Mutating a nanobody against cold shock-like protein CspD

The target was cold shock-like protein CspD from Alcanivoracaceae: MATGTVKWFNNAKGYGFVRPDEGGDDLFVHYSYIQEKGYKTLYTGQSVEYELLEASKGYHAVNLKPGAVPTTRRHRTGRRREREKSALST

The starting binder was a nanobody (VHH), numbered sequentially along its chain: QLQLQESGPGLVKPSETLSLTCTVSGGSDSDDIYIDSWIRQPPGKGLEWIGHILDGVLTEYNPSLENRVTISVDTSKNQFSLKLSSVTAADTAVYYCARRDISRRSPDSEDYRGQGTLVTVSS

This is the structural model for those sequences.
């Protein structure tokens, strides 16, 4: 189990990147990797635990367990519109 | 400029396996992360998500279909494929392949979809 910090997460599109605490390249995270009930979202600066998965174009942060939400952050973008429906809507 | 094209048989007999291939042509930026998806539209109904494969390794399927669906990638041919087993008339639909191209440098993405191909399940 590795640890890191959310670099950014786009709630409308359901993906983002995590910066590993140990250093190295940023890790891709998809909302489906998040092990949490209800709304699956991450916040910039949030601590996370995860497993590394080697993929064709780098590493992903999978089986991700979110930590405490940073109390100084307030994000008001349209994060919730696409989360429950992961299908492409076009 | 990416283009996606579905290919495969337009007619499949009941109980057999529906097999489609999406061929991606154009752009060659291999650093981006791809989410490759299959979607269908049955006659008179809305779009139904079948499933996707993330960056060639992680699959997620519509729970209503997951026992019959396999999505796979052939990176050497720049293709990804759908297999749907044990089809019935209810699987008749226009099938679309799609790719979400995610840049590592920004939160933006480019979304691409093929023209669609009709697959009819009939004796």
């Amino acid at each position: 189990m590795a640890t890191g910090t959310v670099k950014w997460f786009n709630n409308a599109k359901g993906y983002g990147f995590v910066r590993p605490d140990e250093g190295g390249d940023d890790l891709f995270v998809h909302y489906s990797y998040i092990q949490e009930k209800g709304y699956k979202t991450l916040y910039t600066g949030q601590s996370v635990e995860y497993e590394l998965l080697e993929a064709s174009k780098g590493y992903h942060a999978v089986n991700l367990k979110p930590g405490a939400v940073p109390t100084t952050r307030r994000h008001r973008t349209g994060r919730r519109r696409e989360r429950e429906k992961s299908a492409l809507s076009t | 400029q990416l283009q996606l094209q579905e290919s495969g048989p337009g007619l499949v007999k009941p109980s057999e396996t529906l097999s489609l291939t999406c061929t991606v042509s154009g752009g060659s930026d291999s650093d981006d992360i791809y989410i490759d998806s299959w979607i269908r539209q049955p006659p008179g109904k809305g779009l139904e998500w079948i499933g996707h494969i993330l960056d060639g390794v992680l699959t997620e399927y519509n729970p209503s279909l997951e026992n019959r669906v396999t999505i796979s990638v052939d990176t050497s041919k720049n293709q990804f494929s759908l297999k749907l087993s044990s089809v019935t008339a209810a699987d008749t639909a226009v099938y679309y392949c799609a790719r979400r191209d995610i840049s590592r440098r920004s939160p933006d993405s480019e979304d691409y979809r093929g023209q669609g191909t009709l697959v009819t399940v009939s004796s």

Every effect on binding described here, like every structure, came from computation rather than experiment.

The first step, L58I, ranked about level with the starting design, which remained the parent sequence. L58, in CDR2, had rested against target Y33 and L53. The isoleucine variant could not be placed reliably, so whether it kept those contacts was unclear.

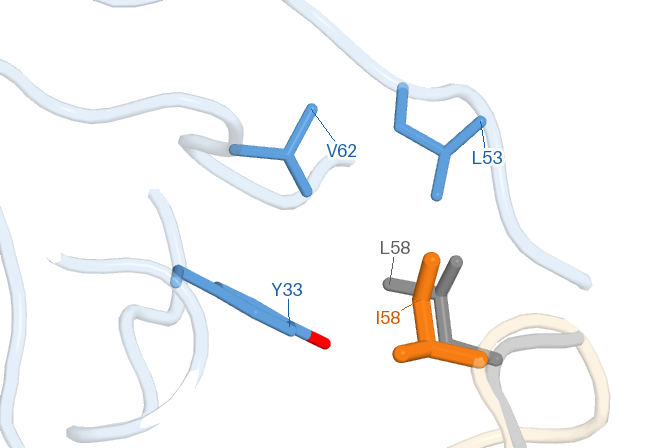
L58I, with the old side chain in gray, the new one in orange, and target Y33, L53 and V62 in blue. The close-ups each come from a single predicted structure, whose polar contacts are dashed; only those that persist from model to model count as bonds in the text.

Y34L in CDR1 made little difference in silico and was not kept. The tyrosine had lain against target K57. The variant's pose was uncertain, but the tie suggested that an aromatic ring was dispensable here.

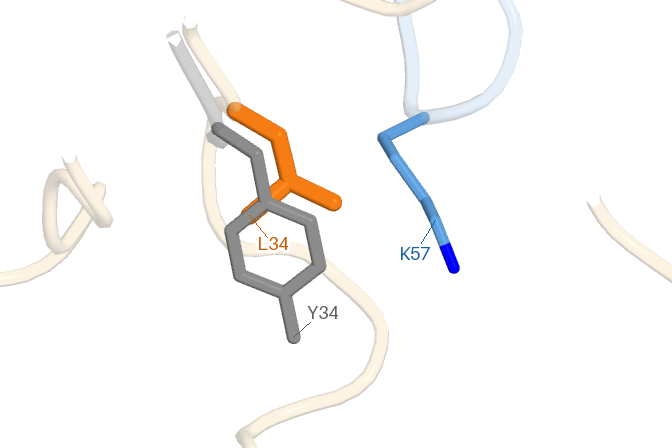
Y34L beside target K57.

I33L+S109T ranked worse than the parent sequence. Binder I33 had packed against target F17 and F28, while S109 in CDR3 had hydrogen-bonded to target K13 and touched Y15. Both mutations were conservative, and without a dependable pose or separate variants, neither could be blamed.

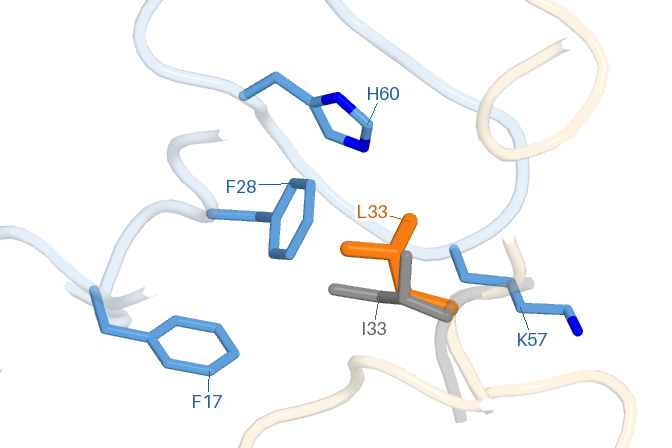
I33L overlaid on the parent pose, with target F17, F28, K57 and H60.

R104W+S106Y+P107V, all in CDR3, was computed to be unfavorable. R104 had contacted target F17 and the K57 backbone, S106 had grazed target W8, and P107 had sat against that ring while its backbone bonded to target Y15. Two added aromatics may have crowded the loop, though no trustworthy pose emerged to show it.

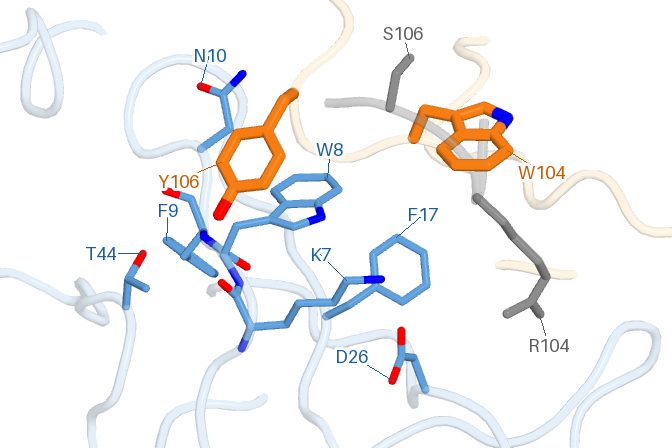
R104W+S106Y overlaid on the parent pose, with target residues including W8, N10 and F17.

L54I in CDR2 ranked better and was carried forward. The leucine had contacted target H30 and Y33, and the isoleucine kept both while also reaching F28. Since the two are the same size, branching nearer the backbone probably gave a closer fit to this aromatic patch.

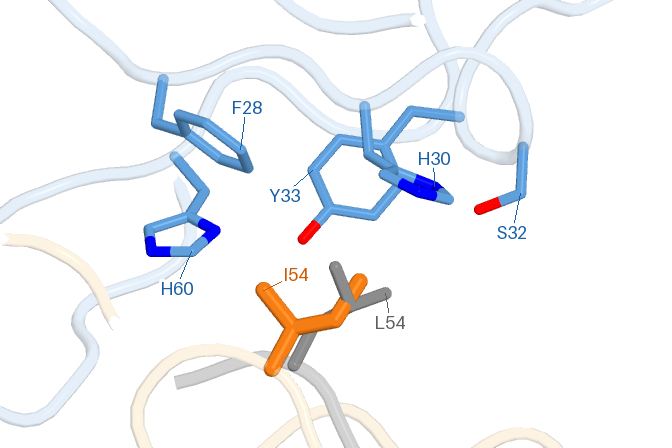
L54I among target F28, H30, S32, Y33 and H60.

D32E+H52P+S109F underperformed by a wide margin in silico. In the parent sequence, the D32 backbone had bonded to target K57, H52 had brushed target H30, and S109 had bonded to target K13. The variant had no reliable placement. Proline could have distorted CDR2 and phenylalanine lacks serine's hydroxyl, but the effects could not be separated.

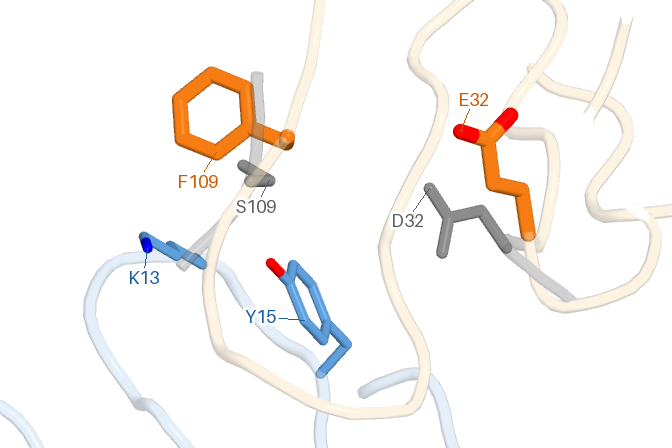
D32E+S109F, with target K13 and Y15.

P107E was computed to be favorable and joined the parent sequence. Like the proline, the glutamate packed against target W8 and made a backbone hydrogen bond to Y15. It added a salt bridge to target K7, a hydrogen bond to W8 and contact with F17, while binder R100 gained a hold on target K13. These gains apparently outweighed the nearby negative charge of target D26 and some lost packing, including that of binder I54 on target F28.

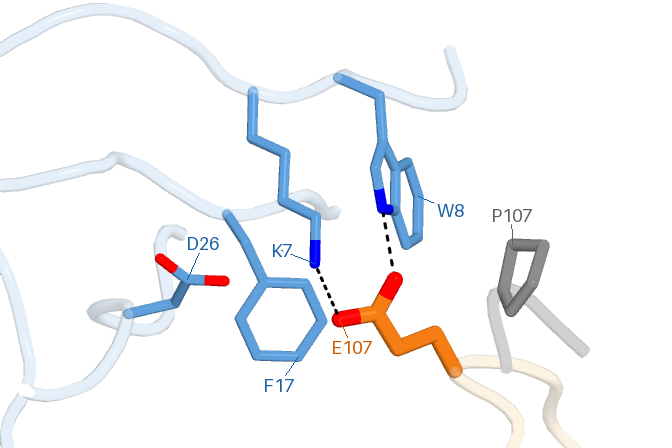
P107E with target K7, W8, F17 and D26, the old binder overlaid on the new pose.

D29I+I35R+R104E ranked far worse. In CDR1, D29 had made no lasting contact and I35 had only skimmed target F28 and H30, whereas R104 in CDR3 had bonded to the target K57 backbone. Reversing that charge near binder E107 was one plausible cost, but three mutations and an uncertain pose left the cause open.

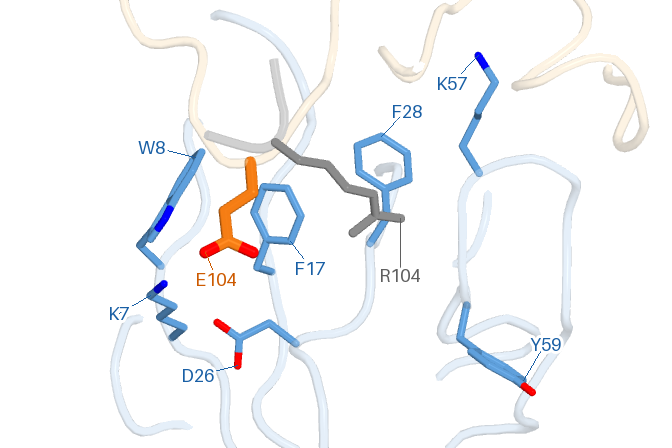
R104E overlaid on the parent pose, with target residues including F17, D26 and K57.

R104P alone underperformed the parent sequence in silico. Proline traded the hydrogen bond to the target K57 backbone for packing on F17. Binder E107 meanwhile lost its salt bridge to target K7, its hydrogen bond to W8 and its contact with F17, suggesting that the cost spread along the loop.

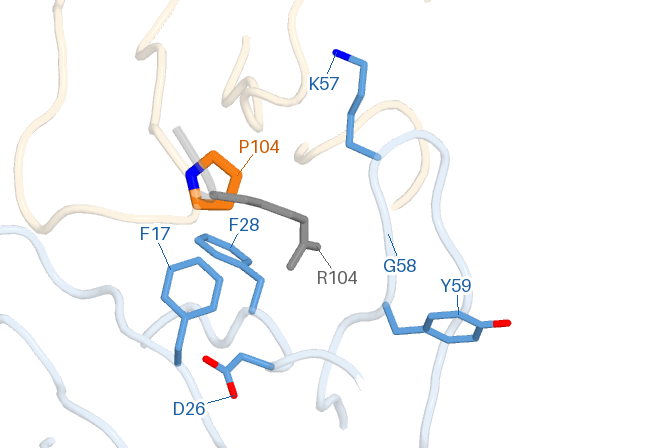
R104P with target F17, D26, F28 and K57 to Y59.

With R105D, the ranking hardly moved and the parent sequence stood. Neither side chain held a steady contact with the target. Elsewhere, CDR2 gained packing while binder R100 and E107 lost polar contacts, changes that may have cancelled out.

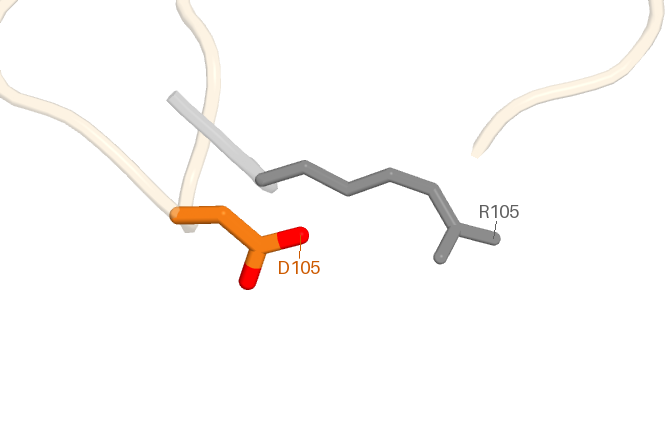
R105D, with no target residue near enough to draw.

I102R in CDR3 was computed to be strongly unfavorable. The isoleucine had lain against target Y15 and F28. Although the variant's pose was unresolved, a long, charged side chain was probably a poor substitute for a compact hydrophobic one on these rings.

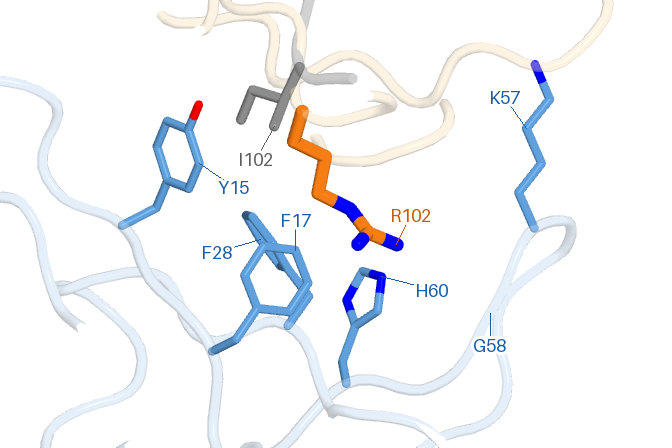
I102R with target residues including Y15, F17 and F28.

D31K+R104P ranked worse. Binder position 31 only grazed target K57 with either side chain. Proline again exchanged the bond to target K57 for contact with F17, and binder E107 again lost its salt bridge to target K7. Adding the lysine did not rescue R104P.

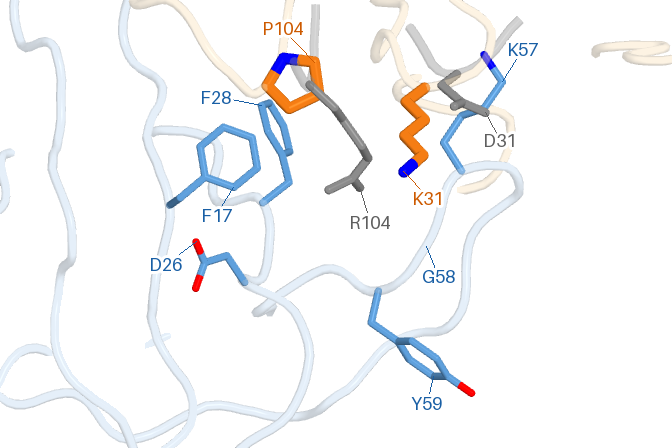
D31K+R104P with target residues including F17, D26 and K57.

I33V+R104P outperformed the parent sequence in silico, and both mutations were kept. V33 still covered target F17 and F28, but the pose shifted, and P104 now made backbone hydrogen bonds to target K7 and W8 as well as touching F17. Binder I35 reached target Y15, I54 regained target F28, and D55 paired backbone to backbone with target S56, although CDR2 gave up some other packing. Since R104P had ranked worse alone, the smaller valine seemed to let the binder settle where proline was useful. I33V was not tried by itself.

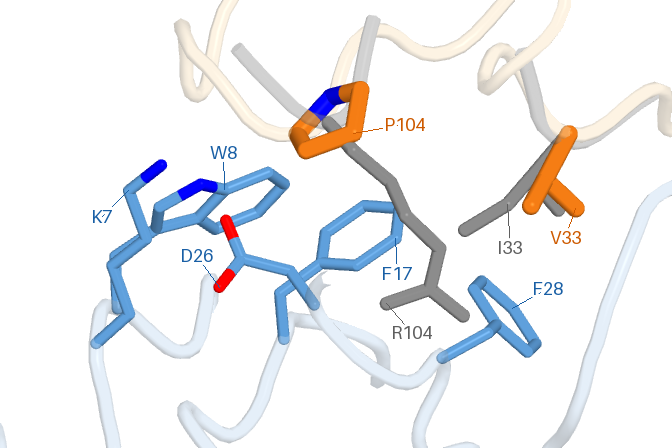
I33V+R104P with target K7, W8, F17, D26 and F28, the old binder overlaid on the new pose.

V33I+S103Y+P104F ranked far below the new parent sequence. I33 kept the contacts with target F17 and F28, but neither new aromatic engaged the target steadily. The light touch of S103 on target W8 and F17 disappeared, along with the backbone bonds and packing of P104, and the pose shifted again. Aromatic side chains evidently did not guarantee a fit to an aromatic surface.

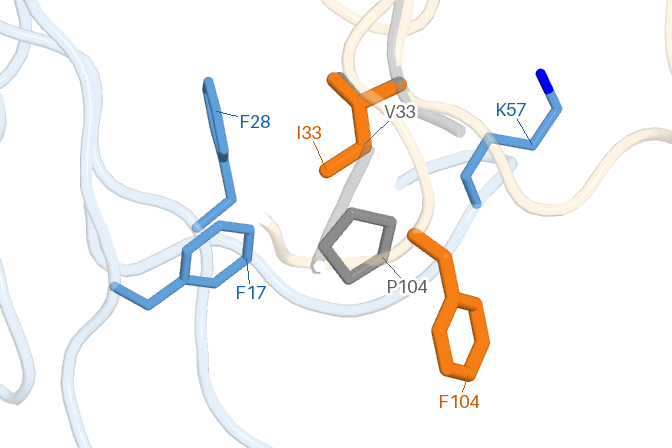
V33I+P104F with target F17, F28 and K57, the old binder overlaid on the new pose.

S106P underperformed heavily in silico. The serine had only brushed target W8, and the proline made no lasting contact. Farther away, binder V33 lost target F17 and binder I35 lost target Y15, while the CDR2 contacts rearranged. With so little direct contact at stake, a change in CDR3 backbone shape was the likelier cause.

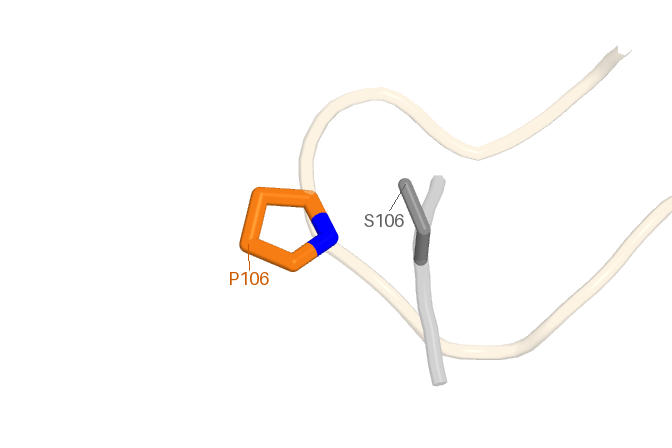
S106P, the old binder overlaid on the new pose, with no target residue in drawing range.

D31K+Y34L+I35R in CDR1 ranked better and became the parent sequence. K31 formed a salt bridge with target D25, where aspartate had made no steady contact. L34 stayed against target K57 without the tyrosine's hydrogen bond, and R35 only grazed target Y15, on which I35 had packed. Binder S30, E60 and R100 gained contacts with target K57, Y31 and Y15, respectively. The salt bridge was an appealing explanation, but no mutation was isolated here, and each had appeared earlier in a variant that tied or lost.

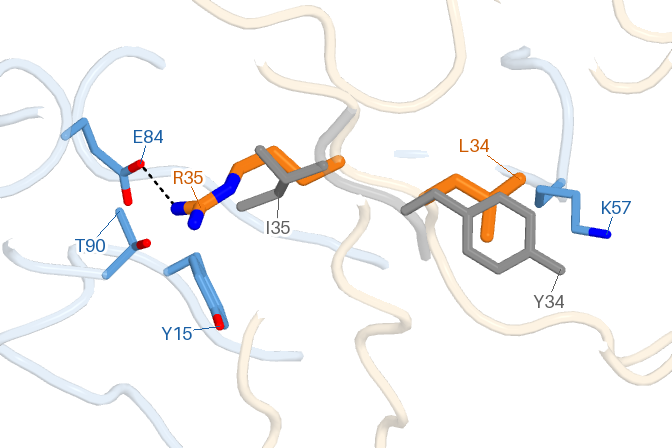
Y34L+I35R with target Y15, K57, E84 and T90.

I54L+R100K was computed to be highly unfavorable. L54 touched target F28 as isoleucine had, but K100 lacked the arginine's hydrogen bond to target Y15. Binder S109 and E110 also lost their bonds to target K13, and binder E60 left target Y31. Arginine may have organized this polar network, though leucine had already ranked below isoleucine at position 54 and could have shared the blame.

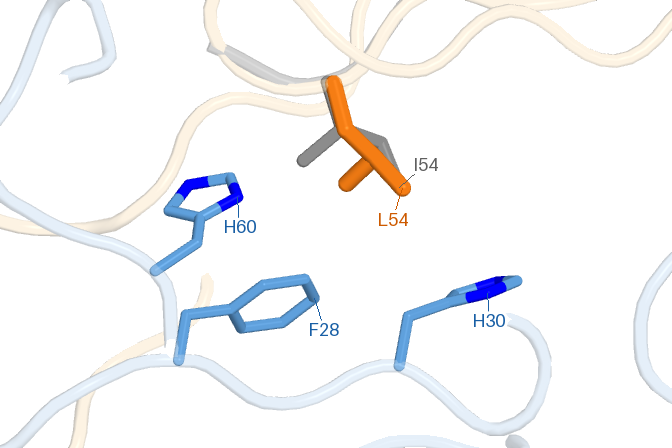
I54L with target F28, H30 and H60.

E107A ranked much worse. In the parent pose, the glutamate had packed on target W8 and N10, hydrogen-bonded to N10, and bonded through its backbone to target K13. Alanine retained only a faint contact with K13, implying that the site needed a longer, polar side chain.

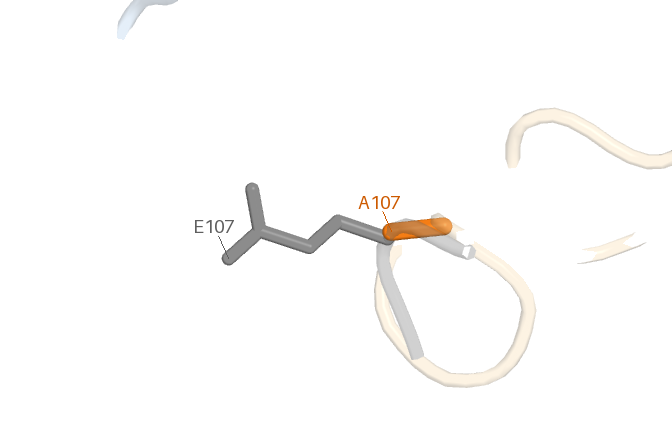
E107A, the old binder overlaid on the new pose, with no target residue close enough to show.

P104A+E107D also underperformed sharply in silico. A104 merely skimmed target W8, giving up the proline's backbone bonds and its packing on target F17 and D26. The shorter D107 formed a salt bridge with target K13 but lost W8 and N10, and binder I102 lost target F17. A new charge pair apparently could not make up for the combined losses.

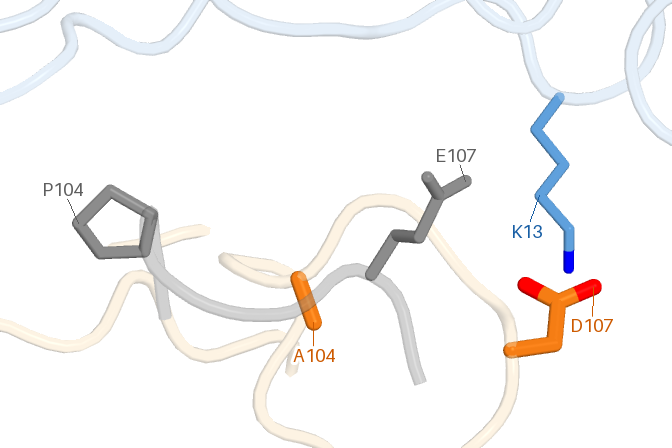
P104A+E107D with target K13, the old binder overlaid on the new pose.

The best design carried D31K+I33V+Y34L+I35R+L54I+R104P+P107E, ranked far better than the start, and had a confidently predicted interface: QLQLQESGPGLVKPSETLSLTCTVSGGSDSKDVLRDSWIRQPPGKGLEWIGHIIDGVLTEYNPSLENRVTISVDTSKNQFSLKLSSVTAADTAVYYCARRDISPRSEDSEDYRGQGTLVTVSS

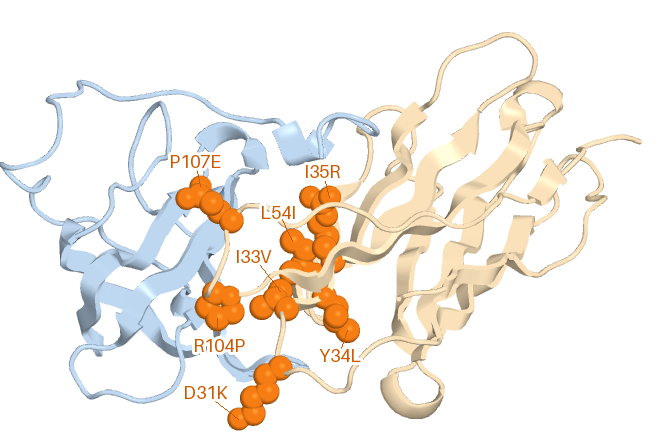
The final complex, with the target in pale blue, the binder in pale orange and the mutated side chains as orange spheres.

Overall, the predictions favored compact hydrophobic side chains over the target's aromatic patch of Y15, F17 and F28, supplied by binder V33, I54, I102 and P104. Proline at 104 helped only alongside valine at 33. At binder position 107 they favored glutamate, long enough to lie against target W8 and hydrogen-bond to N10.

Around that core, the preferred model paired binder K31 with target D25, binder S109 and E110 with target K13, and binder R100 with target Y15. In CDR2, D55 hydrogen-bonded to target S56 and H60 and E60 to target Y31, while V57 and L58 supplied nonpolar packing. Binder positions 34, 58 and 105 each tolerated the one substitution tried.

The predictions disfavored arginine at 102, proline at 106 and trimming E107 to alanine. Bulky aromatics at 103, 104 or 106, lysine at 100 and aspartate at 107 appeared only in losing combinations, so the evidence against each was weaker. Because the same mutation could lose in one sequence and win in another, these preferences applied most safely to the pose in which they were found.